# Fitting a nanobody to the sheet of an ACT domain

A tyrosine sits on a β-strand of this target, offering a broad ring to lean on and a hydroxyl for hydrogen bonds. The target is an ACT domain-containing protein from a Rhodospirillaceae bacterium, and the binder was a 118-residue nanobody.

Target sequence: MSADFHRPQPSSGHNKPTTYDFVVYAEATPDVMPRVLDQFAKRSLVSTRWYSASVDGFAPQLQIDVRVSGVDEHQACHIARCLERLVHVQEVATARG

Starting nanobody: QVQLVEYGGGSVQAGGYLRLSCVASGSTFGIFWMGWYRQAPGKERELVASIIGHRFTEYADSVKGRFTISRDNAKNTVYLQMNSLKPEDTAVYYCAARLIGEPSYEYWGQGTQVTVSS

Numbering runs sequentially along each chain, without an antibody scheme. All structures were computed, and each effect came from comparing predicted interfaces rather than from measurement.

At the start, the binder's CDR1 lay against that tyrosine, target Tyr25, and nearby Val23. CDR2 reached target Gln90 and Glu91, while CDR3 stretched across the sheet from Ala95 to Tyr51. The framework met a target loop carrying Asp56 and Phe58. A script chose the replacements, applying each set to the best design so far, the parent sequence.

## 1. E58S

Binder Glu58, in CDR2, rested against target Phe58. Variant E58S was predicted to behave as an improved binder and became the parent sequence. Serine kept the same contact, so the gain may have come from removing a charge beside a hydrophobic ring on an acidic loop.

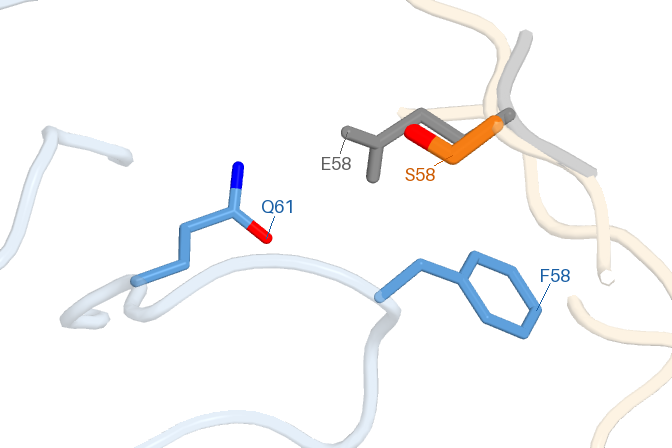
E58S beside target Phe58 and Gln61, with the old side chain gray, the new one orange and target residues blue. The close-ups each come from a single predicted structure, whose polar contacts are dashed; a bond that most other predictions lack is treated as absent in the text.

## 2. F56Y/S104G

Binder Phe56, in CDR2, lay against target Gln90 and Glu91, and Ser104, in CDR3, against target Tyr51. F56Y/S104G likely left complex formation unaffected, and the parent sequence stayed. Tyr56 added a hydrogen bond to Gln90 and binder Arg98 made one to target Tyr25, but Gly104 only grazed Tyr51. Gains and losses may have cancelled.

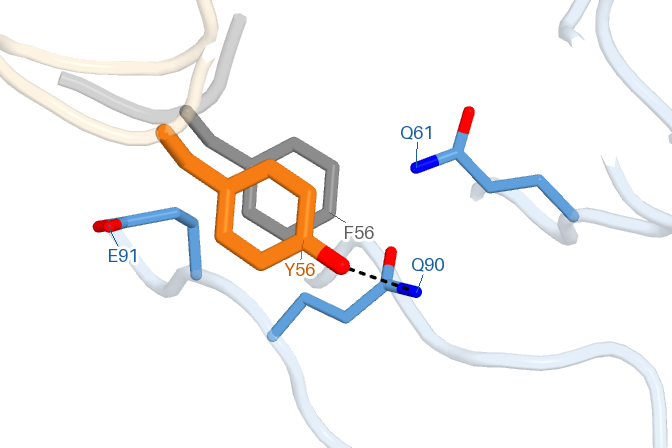
F56Y with target Gln61, Gln90 and Glu91.

## 3. F32L/Y59I

The binder was changed by F32L/Y59I. In CDR1, Phe32 had covered target Val23, Tyr25 and Glu91 through Ala93, while Tyr59 in CDR2 had just brushed target Phe58. What followed for predicted binding was severe impairment, and the candidate was dropped. No reliable pose emerged. Losing the well-connected ring at 32 seemed the likelier cause, though the pair was not separated.

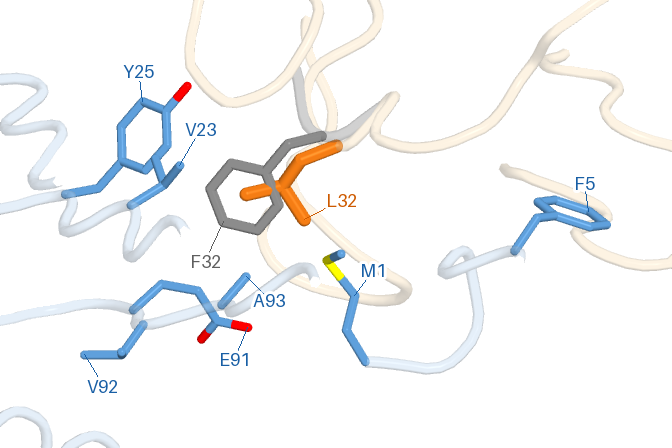
F32L with target residues including Val23, Tyr25, Glu91 and Ala93.

## 4. G53T

Binder Gly53, in CDR2, had no lasting contact with the target. Variant G53T was modelled as equivalent to the parent sequence and was not kept. Threonine skimmed target Glu91, Val92 and Ala93. Binder Arg98 gained a hydrogen bond to target Tyr25 and Ile100 reached target Thr94, while binder Phe32 left Val92. There appeared to be room for threonine, but little reward.

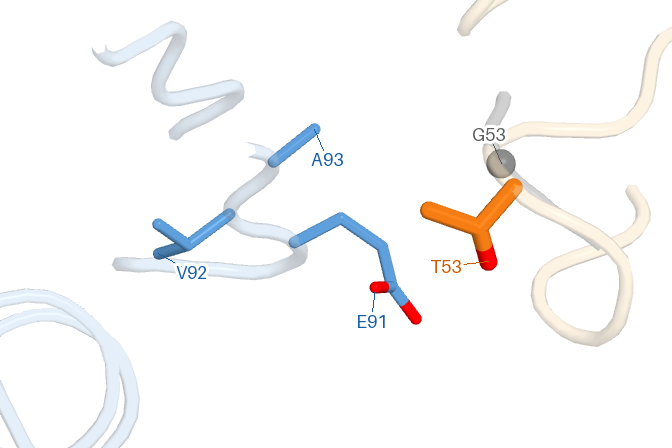
G53T with target Glu91, Val92 and Ala93.

## 5. W33M/H54S/I100F

Binder Trp33, in CDR1, leaned on target Tyr25, and His54, in CDR2, had no regular partner. Ile100, in CDR3, sat among target Asp21, Val23, Ala93 and Ala95. W33M/H54S/I100F likely disfavored complex formation strongly and was discarded. The prediction found no convincing arrangement. Phenylalanine may have been too bulky for the isoleucine's place, or methionine a poor substitute for a ring.

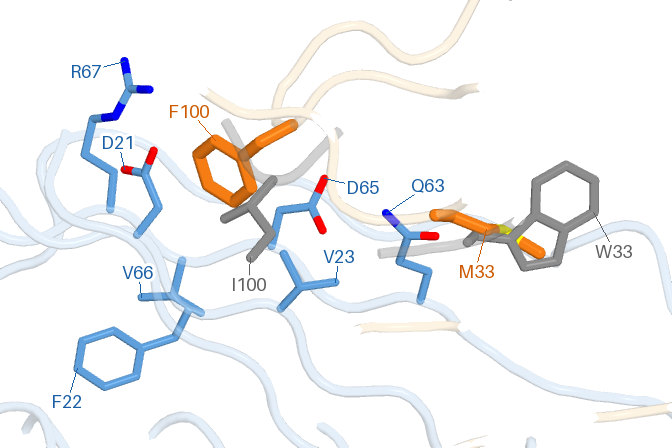
I100F and W33M with target residues including Asp21, Val23, Gln63 and Asp65.

## 6. F29V/R98Q

The binder was changed by F29V/R98Q. Phe29, in CDR1, had made no steady contact, and Arg98, in CDR3, had lightly touched target Gln63. The expected consequence for binding was impairment, so the parent sequence stood. Val29 stayed clear of the target, Gln98 grazed target Tyr25 and Gln63, and binder Ser104 came off target Tyr51. Arginine may have helped position CDR3, although an indirect effect of Val29 could not be excluded.

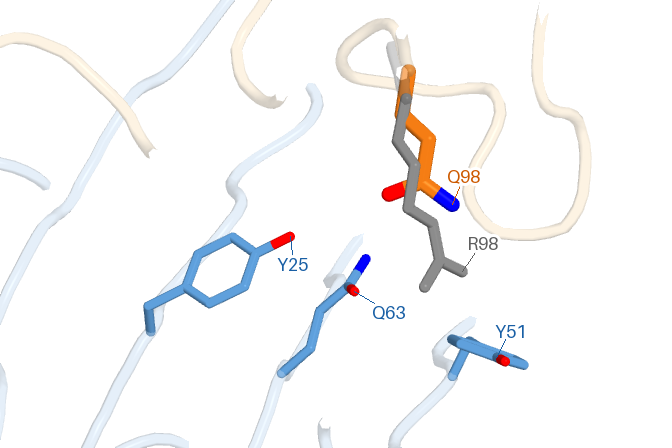
R98Q with target Tyr25, Tyr51 and Gln63.

## 7. W33L/I52Y

Binder Trp33 and the CDR2 residue Ile52 both met target Tyr25, with Ile52 also touching target Glu91. Variant W33L/I52Y behaved in prediction as a badly compromised binder and was set aside. It had no dependable pose. This was the second large drop involving a nonaromatic residue at 33, but a tyrosine at 52 could equally have crowded Tyr25.

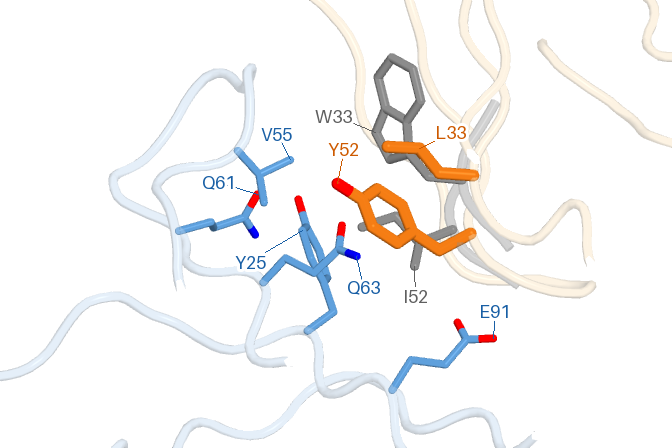
I52Y and W33L with target residues including Tyr25, Gln63 and Glu91.

## 8. G30R/F56Y

Binder Gly30, in CDR1, had no consistent contact, and Phe56 still lay against target Gln90 and Glu91. G30R/F56Y likely favored complex formation, and both replacements were carried forward.

Arg30 formed a salt bridge with target Asp21 and a hydrogen bond to the backbone of target Arg96. Tyr56 again bonded to Gln90, while binder Glu106 came near the like-charged target Asp56. Since F56Y had featured in a neutral candidate, the arginine was the more plausible source of the gain, though it was not tested alone.

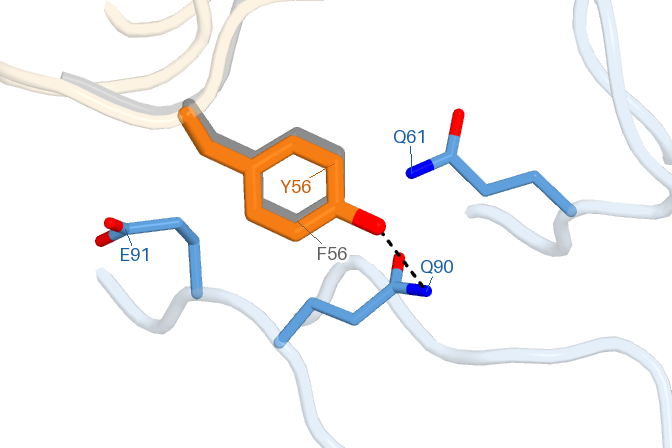
F56Y among target Gln61, Gln90 and Glu91.

## 9. G53T/S104G

The binder was changed by G53T/S104G. Gly53 had lacked a partner, and Ser104 had hydrogen-bonded to target Tyr51. What followed for computed binding was enhancement, giving a new parent sequence.

Thr53 now hydrogen-bonded to target Glu91, binder Ile100 reached target Thr94, and Gly104 kept only faint contact with Tyr51. Both replacements had appeared in neutral candidates, so their value apparently depended on each other or on the changed parent sequence.

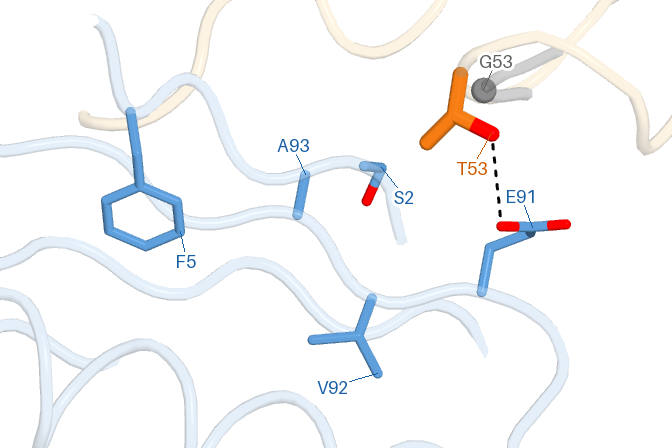
G53T with target residues including Glu91, Val92 and Ala93.

## 10. I100L

Binder Ile100 nestled against target Asp21, Val23, Ala93, Thr94 and Ala95. Variant I100L was predicted to be a compromised binder and was not retained.

Leucine kept those neighbors and added target Phe22. However, binder Arg30 drew close to the positive target Arg67, and binder Tyr56 lost its hydrogen bond to target Gln90. Moving the side chain's branch point may have shifted the whole nanobody, so touching more of the target did not mean fitting it better.

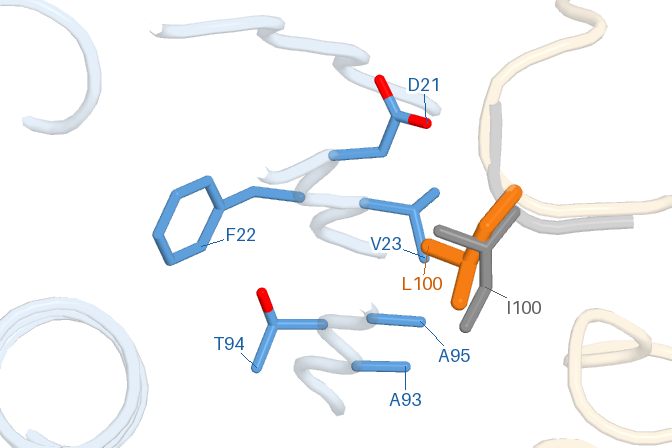
I100L with target Asp21, Phe22, Val23 and Ala93 through Ala95.

## 11. Y59M

Binder Tyr59 made only glancing contact with target Phe58. Y59M likely made no difference to complex formation, and tyrosine was kept. Methionine touched Phe58 just as lightly. The ring thus seemed dispensable, which strengthened the suspicion against F32L in candidate 3.

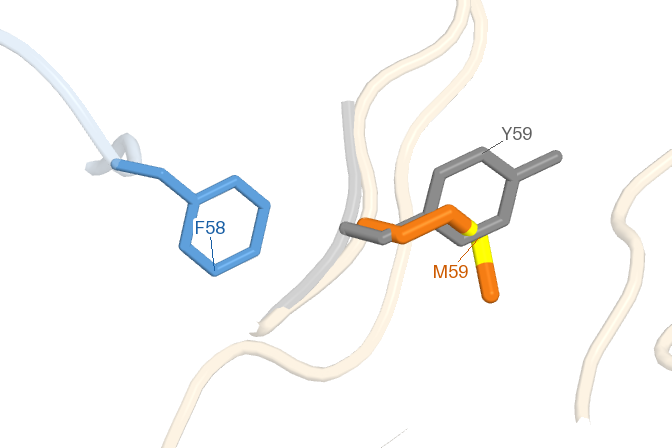
Y59M beside target Phe58.

## 12. R30S/P103D

The binder was changed by R30S/P103D. Arg30 had held target Asp21 and the Arg96 backbone, while Pro103, in CDR3, had rested on target Arg49, Tyr51 and Asp65. Predicted binding suffered a large impairment, and the candidate was rejected.

Ser30 lost both bonds. Asp103 stayed against Tyr51 and formed a salt bridge with Arg49, but also sat near the negative Asp65. The lost anchor and the repulsion could each have contributed.

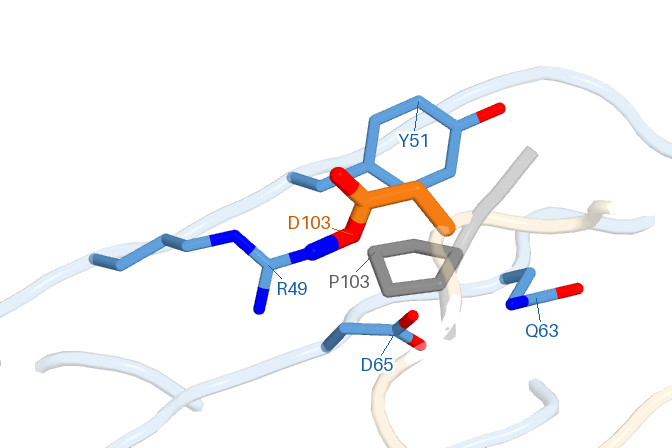
P103D with target Arg49, Tyr51, Gln63 and Asp65.

## 13. F29S/W33F/I52V

Binder Phe29 had no stable target contact, Trp33 lay on target Tyr25, and Ile52 touched both Tyr25 and target Glu91. Variant F29S/W33F/I52V was modelled as an improved binder and became the parent sequence.

Ser29 remained out of contact, Phe33 only brushed Tyr25, and Val52 kept both partners. Binder Thr53 now settled against Glu91. Smaller side chains may have let CDR2 sit closer, but no single replacement could be credited.

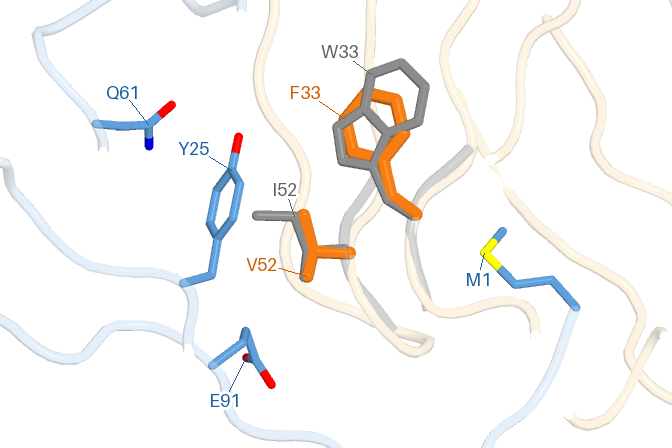
I52V and W33F with target residues including Tyr25, Gln61 and Glu91.

## 14. F32W/H54D

Binder Phe32 by now touched target Val23 and Gln63, while His54 still had no steady partner. F32W/H54D likely favored complex formation, and the pair was carried forward.

Trp32 spanned Val23, Gln63 and target Tyr25, whereas Asp54 found no partner. Binder Arg55 moved against target Glu91, binder Tyr56 reached Tyr25, and binder Glu106 was no longer close to target Asp56. The broader ring offered a natural explanation, though Asp54 might also have reshaped CDR2.

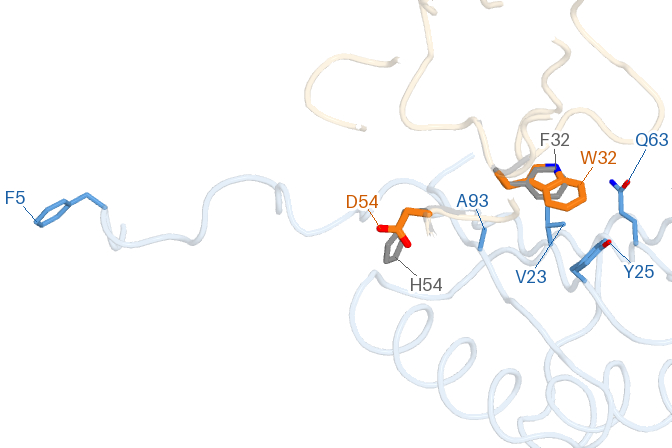
F32W and H54D with target residues including Val23, Tyr25 and Gln63.

## 15. R55Y/P103L

The binder was changed by R55Y/P103L. Arg55, in CDR2, had formed a salt bridge with target Glu91, and Pro103 had lain against target Arg49, Tyr51 and Asp65. No net effect on binding was predicted, and neither replacement was adopted.

Tyr55 lost touch with the target. Leu103 kept the proline's neighbors and added a backbone hydrogen bond to target Gln63. One change may have offset the other, or both may have mattered little.

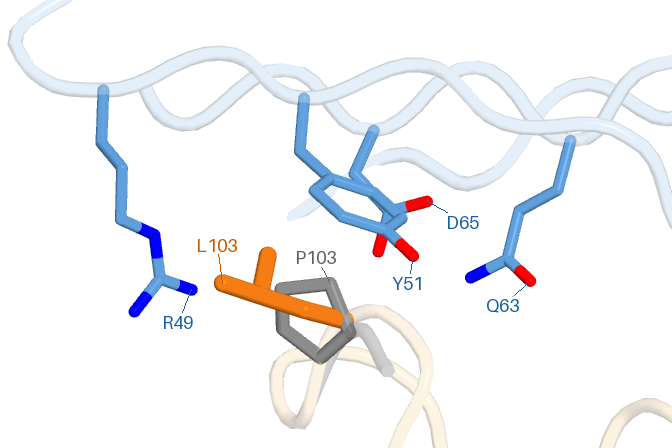
P103L with target Arg49, Tyr51, Gln63 and Asp65.

## 16. Y56N

Binder Tyr56 contacted target Tyr25, Gln90 and Glu91 and hydrogen-bonded to Gln90. Variant Y56N was expected to bind about as well as the parent sequence, which was retained. Asparagine touched only Glu91. The contacts did not explain why losing so much cost so little.

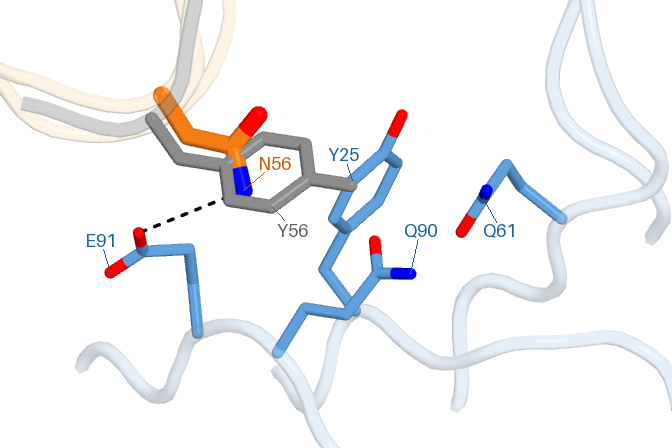
Y56N with target Tyr25, Gln61, Gln90 and Glu91.

## What the target wants

The best design was candidate 14, carrying F29S/G30R/F32W/W33F/I52V/G53T/H54D/F56Y/E58S/S104G. It had a confidently modelled interface and was predicted to bind far better than the start.

Final nanobody: QVQLVEYGGGSVQAGGYLRLSCVASGSTSRIWFMGWYRQAPGKERELVASIVTDRYTSYADSVKGRFTISRDNAKNTVYLQMNSLKPEDTAVYYCAARLIGEPGYEYWGQGTQVTVSS

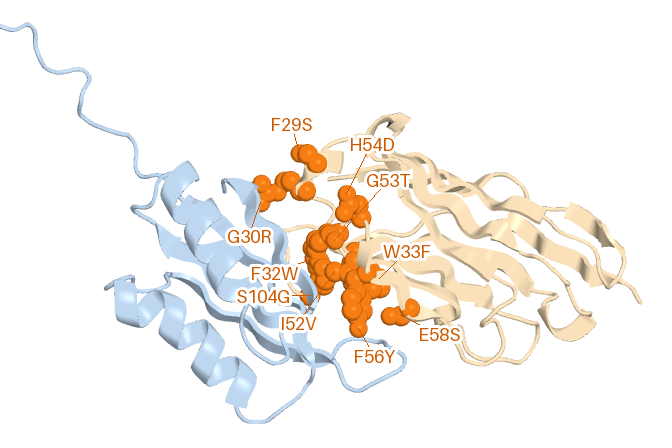
The final complex, with the target pale blue, the binder pale orange and side chains that differ from the start as orange spheres.

The predictions favored a large aromatic at binder position 32, over target Val23 and Tyr25, and isoleucine at binder 100, between Val23 and the target's Ala93 to Ala95 stretch. Around that core, they favored binder Arg30 facing target Asp21, and compact Val52 and hydrogen-bonding Thr53 at target Glu91. Serine beat glutamate at binder 58, beside target Phe58. Binder 103 accepted nonpolar proline or leucine against target Tyr51, while 56 and 59 were forgiving.

The predictions argued against leucine at binder 100. With less certainty, because the replacements came in groups, they also discouraged phenylalanine at 100, nonaromatic residues at 32 or 33, a bulky ring at 52, giving up Arg30 or Arg98, and an acid at 103 beside target Asp65.